Fitting a nanobody to the helices of FabR

A protein surface that mixes charge with grease asks two things of a binder. Its hydrophobic side chains offer something to bury, but its charged and polar groups give up water reluctantly unless they get a partner in return. This site on the HTH-type transcriptional repressor FabR, from Gammaproteobacteria, poses that problem: its helices set leucine, methionine and phenylalanine among glutamates, glutamines, lysines and arginines.

The target sequence: MVGIRALQKEKTRRALIEAAFNQLSAEKSFSNLSLREVAREAGIAPTSFYRHFRDMDELGLEMVDEAGLMLRQLMRQARKRLENGGSVIAISVNTFFEFITHNPNYFRLLLRESSGTSQAFRTATAREIKHFIDELTEYITQKNGDPYYLAYVQAEGFVTLVFTAGANALDMHKQERCELQERVILQLRMLAKGATLYPEHKEE

The starting binder, a nanobody (VHH): QLQLVESGGGLVQAGGSMRLSCAASRNYFFPYMGWHRQAPGKQRELVAKIELIEPSYADSVKGRFTISRDNTKNTVYLQMNSLKVEDTAVYYCAARFFRIKSPYWGQGTQVTVSS

Predicted structure:
Amino acid sequence: MVGIRALQKEKTRRALIEAAFNQLSAEKSFSNLSLREVAREAGIAPTSFYRHFRDMDELGLEMVDEAGLMLRQLMRQARKRLENGGSVIAISVNTFFEFITHNPNYFRLLLRESSGTSQAFRTATAREIKHFIDELTEYITQKNGDPYYLAYVQAEGFVTLVFTAGANALDMHKQERCELQERVILQLRMLAKGATLYPEHKEE
Amino acid sequence: QLQLVESGGGLVQAGGSMRLSCAASRNYFFPYMGWHRQAPGKQRELVAKIELIEPSYADSVKGRFTISRDNTKNTVYLQMNSLKVEDTAVYYCAARFFRIKSPYWGQGTQVTVSS
Repeated sequence: MVGIRALQKEKTRRALIEAAFNQLSAEKSFSNLSLREVAREAGIAPTSFYRHFRDMDELGLEMVDEAGLMLRQLMRQARKRLENGGSVIAISVNTFFEFITHNPNYFRLLLRESSGTSQAFRTATAREIKHFIDELTEYITQKNGDPYYLAYVQAEGFVTLVFTAGANALDMHKQERCELQERVILQLRMLAKGATLYPEHKEE
Repeated sequence: QLQLVESGGGLVQAGGSMRLSCAASRNYFFPYMGWHRQAPGKQRELVAKIELIEPSYADSVKGRFTISRDNTKNTVYLQMNSLKVEDTAVYYCAARFFRIKSPYWGQGTQVTVSS
């Protein structure tokens, strides 16, 4: 009985989180989202919201944590695809754009909600993005044998380019998005080639 | 509360095709959606699933079945081609959130493949 009740409470808590994501759009930001709207979407009474979250700020922090899980799944699935061979850059960018297309509101939260949000929200978002950069750095170090600093700078540059393009892509039509995706692949190849020419490479 | 409702089942001849649908009663996003089946006297087995964007299939259905989803309607589909008598079962829709191991289940839809 206690286990069943606890499981149902956790499912309702997750339903509120996903209901909040479902409300986001080009016209509806998290900062404009009310607790009543989220509760209605989740199918619960507004007063029942407080059994799960103190306020919308706490819900927002849990949404960032959930979006962090999305980023970890993106990394996992890109690595799995890379095991079958092919261009690391092309596969990684193509996988990212596929994730954006199928899961736009997680990326809307991570990539476009920084202005108008609380300091705690912005700090949590930056932490998730940094964690993703750190994981990519470890991947590059393991695959290329590059010194950590060079791998980190490359990872940071790659993520900056891809995530900026991703934020722009959220509201693009398919043709424009495909063209942007191809440009991003070229940008990353140029960055990677430039890194091989860096004079301090291999001196440390 | 939340209901998953399967549709599209019925009777079909071997070699035929059938499409199953499953819709959620709430417009939630589920990172994981899938189909399981249970033949008479057998345990429920995974048929196909989508984890975010990645589909996967049981070996017995690869190349014959295709799973897809419509994220705007929170609906998952199973296209079943080249059906065999051994595909006869009750097919269940499953959906779950991140971090929750216990999925929501539909009530099932009967698929019967006659020779």

Every complex here is a computed model, and every binding outcome is a prediction, not a measurement. Residues are numbered sequentially along each chain, with no antibody numbering scheme. All mutations are in the nanobody, whose binding loops are CDR1, CDR2 and CDR3, and each mutant is built from and compared with the running best.

1. F97Y adds a hydroxyl to a CDR3 ring that rests against target R14 and E18. The predicted binding outlook is strongly negative. The mutant has no reliably modeled position on FabR, so there are no new contacts to inspect. The hydroxyl may be hard to accommodate here, and the starting design remains the running best.

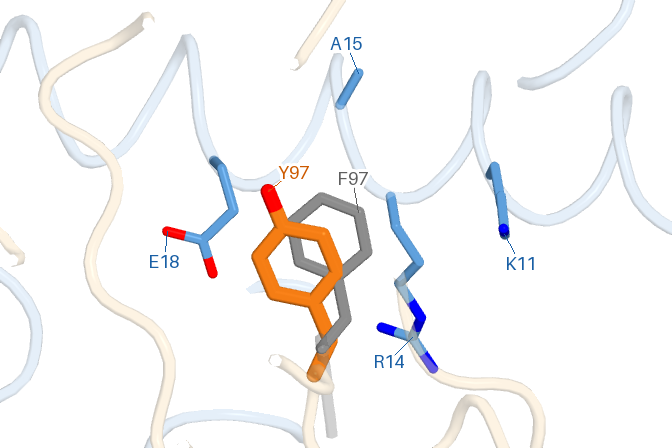
F97Y beside target K11, R14, A15 and E18, with the old side chain gray, the new one orange and target residues blue. Dashes in these pictures mark polar contacts in a single prediction; a bond that most other predictions lack is treated as absent in the text.

2. S102E replaces a CDR3 serine that touches target L7 and makes a backbone hydrogen bond to target K11. Predicted binding after S102E is stronger, and this becomes the running best. The glutamate keeps the L7 contact but loses the hydrogen bond. Elsewhere, binder E54 gains a salt bridge to target R81, while binder I53 leaves target F99 and binder R99 loses its bridge to target E66. Negative charge near K11 may help, though these mixed changes do not clearly explain the gain.

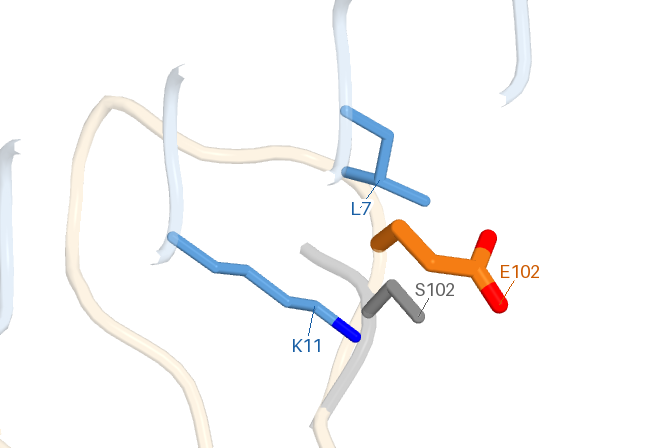
S102E with target L7 and K11.

3. R99Y+Y104A changes two CDR3 residues: the arginine pairs with target D65 and lies against L69, while the tyrosine leans on target K11. The change seems to hurt predicted binding badly. No dependable complex emerges. Losing both a salt bridge and an aromatic contact is a plausible cause, but their shares cannot be separated.

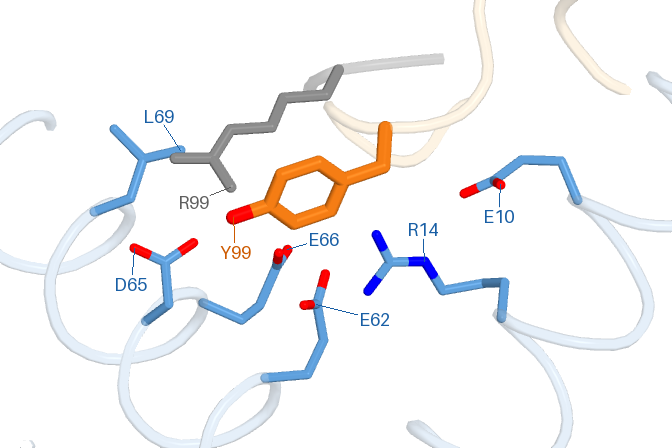
R99Y among target R14, D65, E66 and L69.

4. F29Q puts an amide in place of a CDR1 ring nestled among target M70, F99, N103 and Y106. This one weakens predicted affinity for the target. The glutamine turns to target P104 and N105, hydrogen bonding to the latter's backbone, and binder Y28 loses target A15. Although binder I53 picks up contacts, the new arrangement apparently cannot replace a ring on this largely hydrophobic patch.

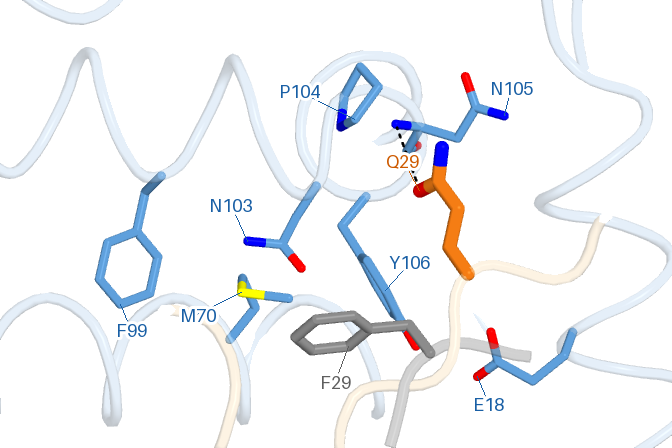
F29Q with target M70, F99, N103, P104, N105 and Y106.

5. F98I trades a CDR3 ring lying across target L69, M70 and Q73 for a smaller, branched side chain. The computed binding outlook is strongly positive, and F98I joins S102E in the running best. Isoleucine holds on to L69 and M70, while binder Y32 now meets Q73 and hydrogen bonds to it. Binder E54 loses its bridge to target R81. The likely benefit is that isoleucine covers the greasy pair while leaving the glutamine available to a polar partner.

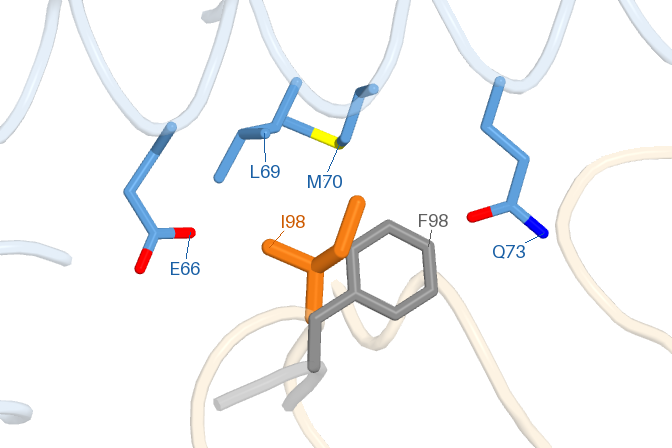
F98I with target E66, L69, M70 and Q73.

6. L52R brings a charge to a CDR2 position surrounded by target M70, Q73, L74 and F99. Modeled binding after L52R is far weaker. The arginine keeps M70 and hydrogen bonds to target Q73 and N103, but the nanobody shifts, and its F29 loses contact with target M70 and F99 along with a backbone bond to E18. A long, charged side chain probably cannot settle where leucine does.

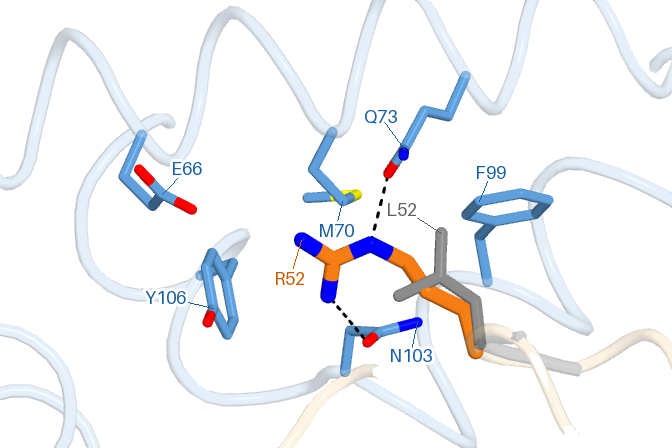
L52R with target M70, Q73, F99 and N103.

7. E54I swaps a CDR2 glutamate that touches target Q77 for a hydrophobic residue. In the prediction, the change seems to hurt. Isoleucine still touches Q77, but binder F29 loses its backbone bond to target Y106, and binder Y32 no longer rests against target Q73. The local contacts do not explain this, although an acid may be better company for nearby target K80 and R81.

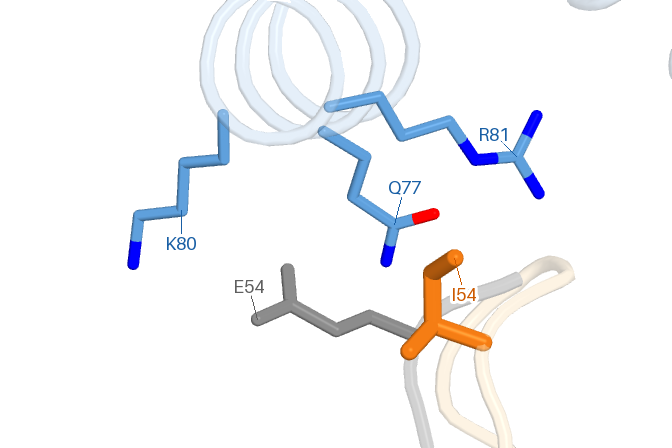
E54I with target Q77, K80 and R81.

8. F97Y+I98P alters neighbors in CDR3, the first lying against target R14 and E18, the second against target L69 and M70. The pair lowers expected affinity. Tyrosine retains only E18 and proline only M70, which suggests a looser fit, perhaps because proline constrains the loop. Neither mutation can be assigned the whole loss.

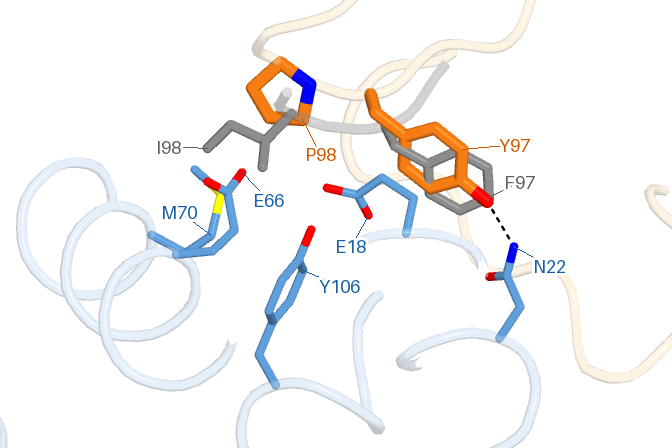
F97Y+I98P with target E18, N22, E66, M70 and Y106.

9. F29T+Y104W shrinks one aromatic residue and enlarges another. Binder F29 sits among target M70, F99, N103 and Y106, with backbone bonds to E18 and Y106, while binder Y104 touches target K11. The predicted outlook for binding is sharply negative. Tryptophan keeps K11, but threonine only grazes the target. Binder Y28 moves from target E18 to A42, and binder L52 loses target L74. The vacated patch is the likelier culprit, though the mutations are not tested separately.

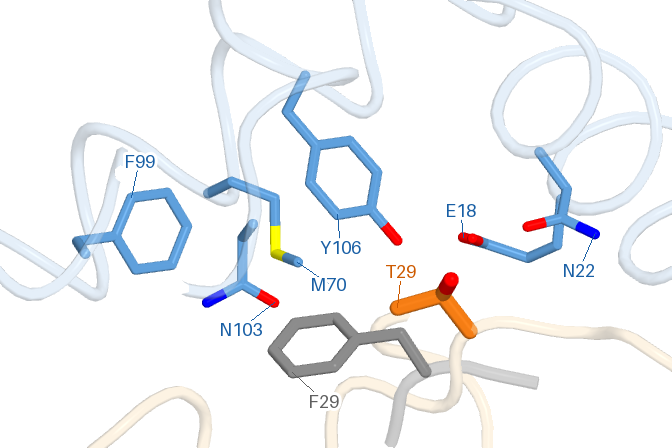
F29T with target E18, N22, M70, F99, N103 and Y106.

10. N27T+F29L replaces the same ring with leucine and also changes a CDR1 asparagine that hydrogen bonds to target N22 through both backbone and side chain. Binding afterward is predicted to be much weaker. Threonine keeps just the backbone bond, and leucine merely brushes target E18 and N22, although binder I100 gains target R14. Hydrophobicity alone may be insufficient at position 29, but the missing asparagine bond could also matter.

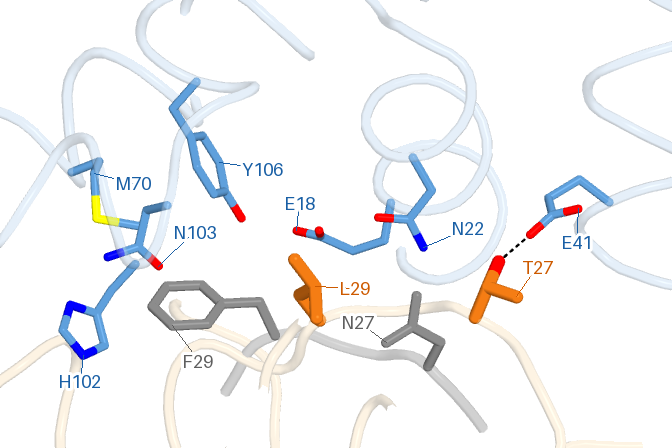
N27T+F29L with target E18, N22, M70, N103 and Y106.

11. E51Y places a ring on a CDR2 residue whose contact is a backbone hydrogen bond to target Q77. The change seems to do considerable harm to modeled binding. Tyrosine preserves that bond and adds both packing and a hydrogen bond with target Q73. Meanwhile, binder F29 loses target F99 and its backbone bonds to E18 and Y106. The local gain appears to come at the expense of CDR1.

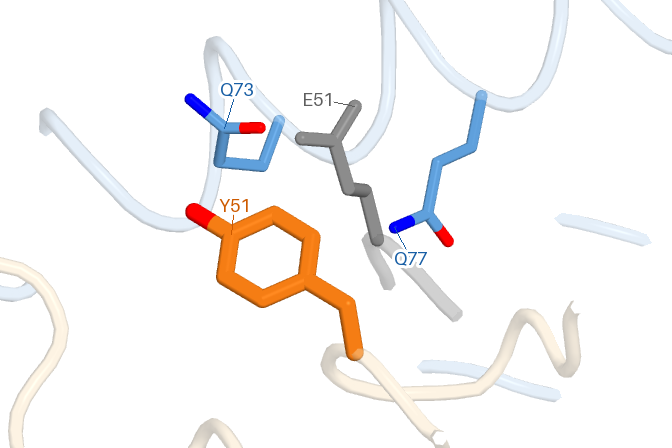
E51Y with target Q73 and Q77.

12. I53F enlarges a CDR2 side chain tucked against target L74, Q77 and R81. This greatly weakens computed affinity, and the mutant cannot be placed on FabR with any certainty. A rigid ring may be too bulky for the space beside this helix, though there are no trustworthy contacts to confirm it.

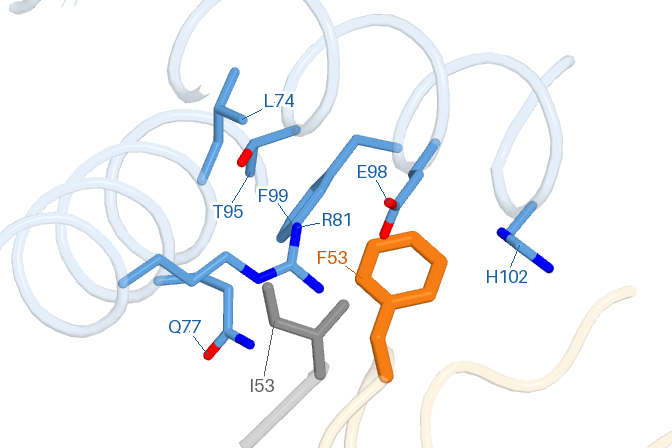
I53F with target L74, Q77, R81, E98 and F99.

13. I98L moves a branch point in the side chain covering target L69 and M70. The predicted binding outlook is negative. Leucine touches the same residues, so the contacts leave the difference unexplained. Isoleucine, which branches closer to the backbone, may suit the shape of the loop or the surface better.

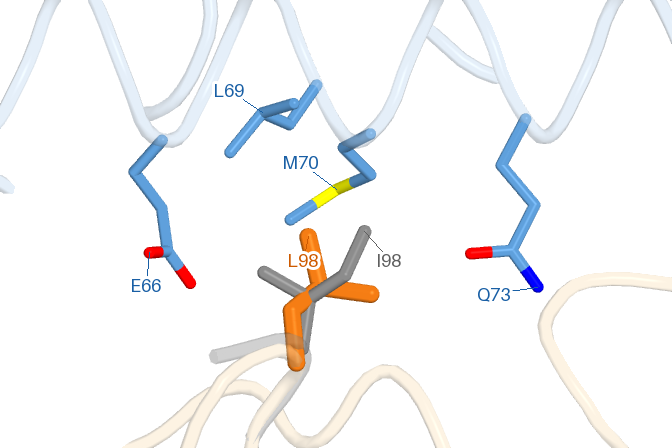
I98L with target E66, L69, M70 and Q73.

14. F97Y+I98F puts tyrosine at the position facing target R14 and E18 and restores the original ring over target L69 and M70. Expected binding after this pair is far weaker, with no convincing bound arrangement. That agrees with mutants 1 and 5, where tyrosine at 97 and phenylalanine at 98 are each the less favored choice.

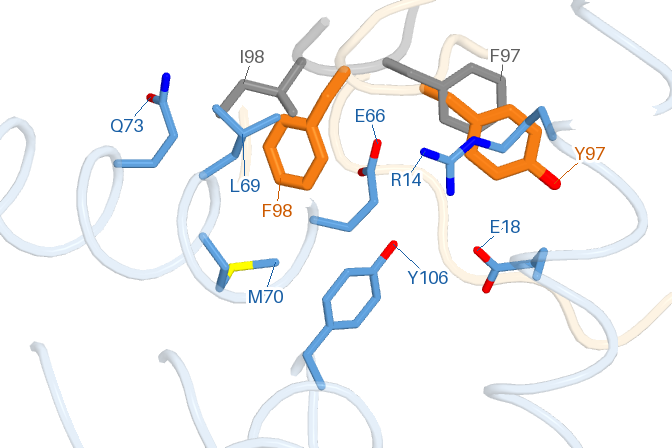
F97Y+I98F with target R14, E18, L69, M70 and Q73.

15. F97W installs a larger ring system where phenylalanine meets target R14 and E18. The change seems to hurt predicted binding. Tryptophan keeps both partners and reaches target F21, E66, M70 and Y106, while binder I98 and R99 gain backbone bonds to E66. However, binder N27 and F29 lose their backbone bonds to target N22 and E18, respectively. The extra bulk plausibly disturbs CDR1 enough to outweigh the wider contact.

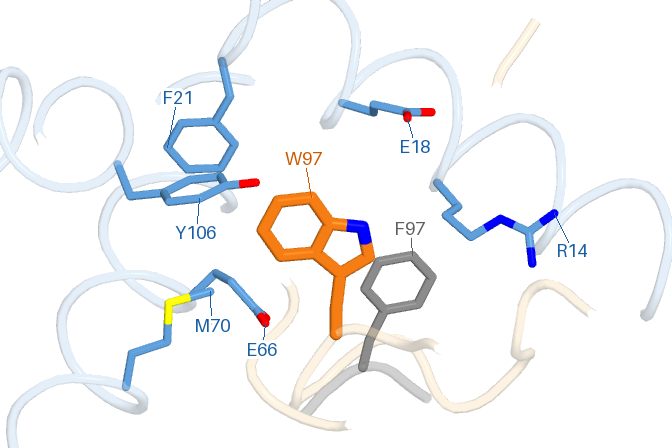
F97W with target R14, E18, F21, E66, M70 and Y106.

16. I98K puts a positive charge where isoleucine covers target L69 and M70, close to target D65 and E66. Predicted affinity falls steeply, and the model offers no reliable placement. Despite the neighboring acids, this position probably faces a hydrophobic surface that gives lysine little in return for shedding water.

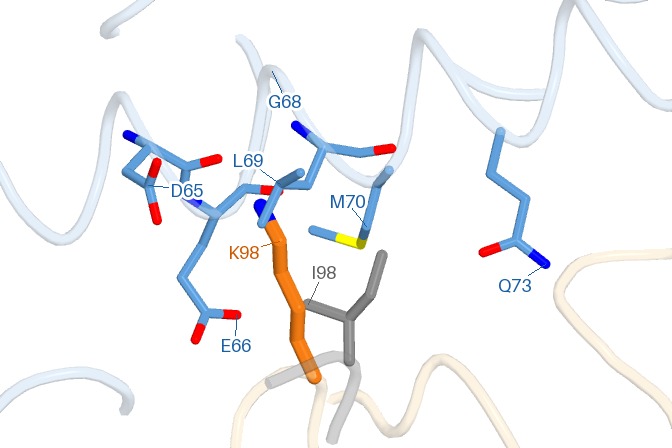
I98K with target D65, E66, L69 and M70.

17. R26S+N27Y changes a CDR1 arginine that only skims target A42 and the asparagine that hydrogen bonds to target N22. The modeled binding outlook is positive, and both mutations enter the running best. Serine makes no lasting contact. Tyrosine gives up the bonds to N22 but spreads across target E18, A19, N22 and E41, hydrogen bonding to the E41 backbone. That broader fit is an attractive explanation, although removing the arginine may contribute too.

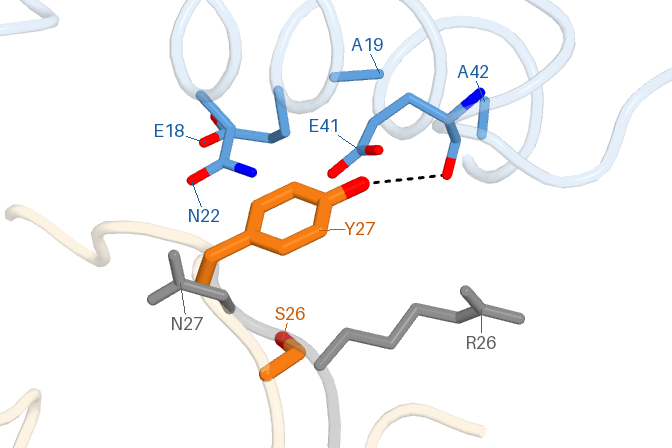
R26S+N27Y with target E18, A19, N22, E41 and A42.

The best design overall carries R26S+N27Y+F98I+S102E. It is predicted to bind far better than the start, and its interface is modeled with confidence.

Its sequence: QLQLVESGGGLVQAGGSMRLSCAASSYYFFPYMGWHRQAPGKQRELVAKIELIEPSYADSVKGRFTISRDNTKNTVYLQMNSLKVEDTAVYYCAARFIRIKEPYWGQGTQVTVSS

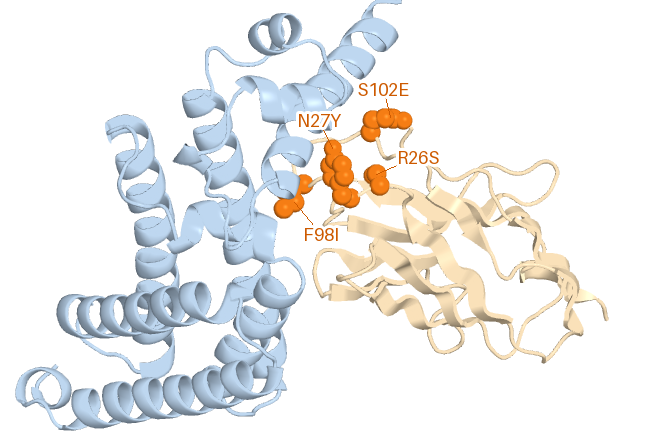
The final complex, with FabR pale blue, the nanobody pale orange and the side chains of R26S, N27Y, F98I and S102E as orange spheres.

What does FabR want from a binder? The predictions favor well-fitted hydrophobic side chains from all three loops, gathered on and around target L69, M70, L74 and F99. On the binder, that means phenylalanine at 29, leucine at 52 and isoleucine at both 53 and 98. Against target R14 and E18, a plain phenylalanine at binder position 97 fares better than tyrosine or tryptophan.

Around that center, the favored design uses polar and charged residues. Binder Y27, alongside S26, reaches the backbone of target E41, binder Y32 hydrogen bonds to target Q73, and binder R99 pairs with target D65. Binder Y104 rests on target K11. Glutamate is preferred to the alternatives tried at binder positions 51, 54 and 102.

The predictions argue against positive charge at binder positions 52 and 98, extra bulk at 53, 97 and 98, and giving up the ring at 29. They also warn against judging a mutation by its own new contacts: L52R, E51Y and F97W all add interactions, yet each loosens the modeled hold of CDR1 and is expected to bind more weakly.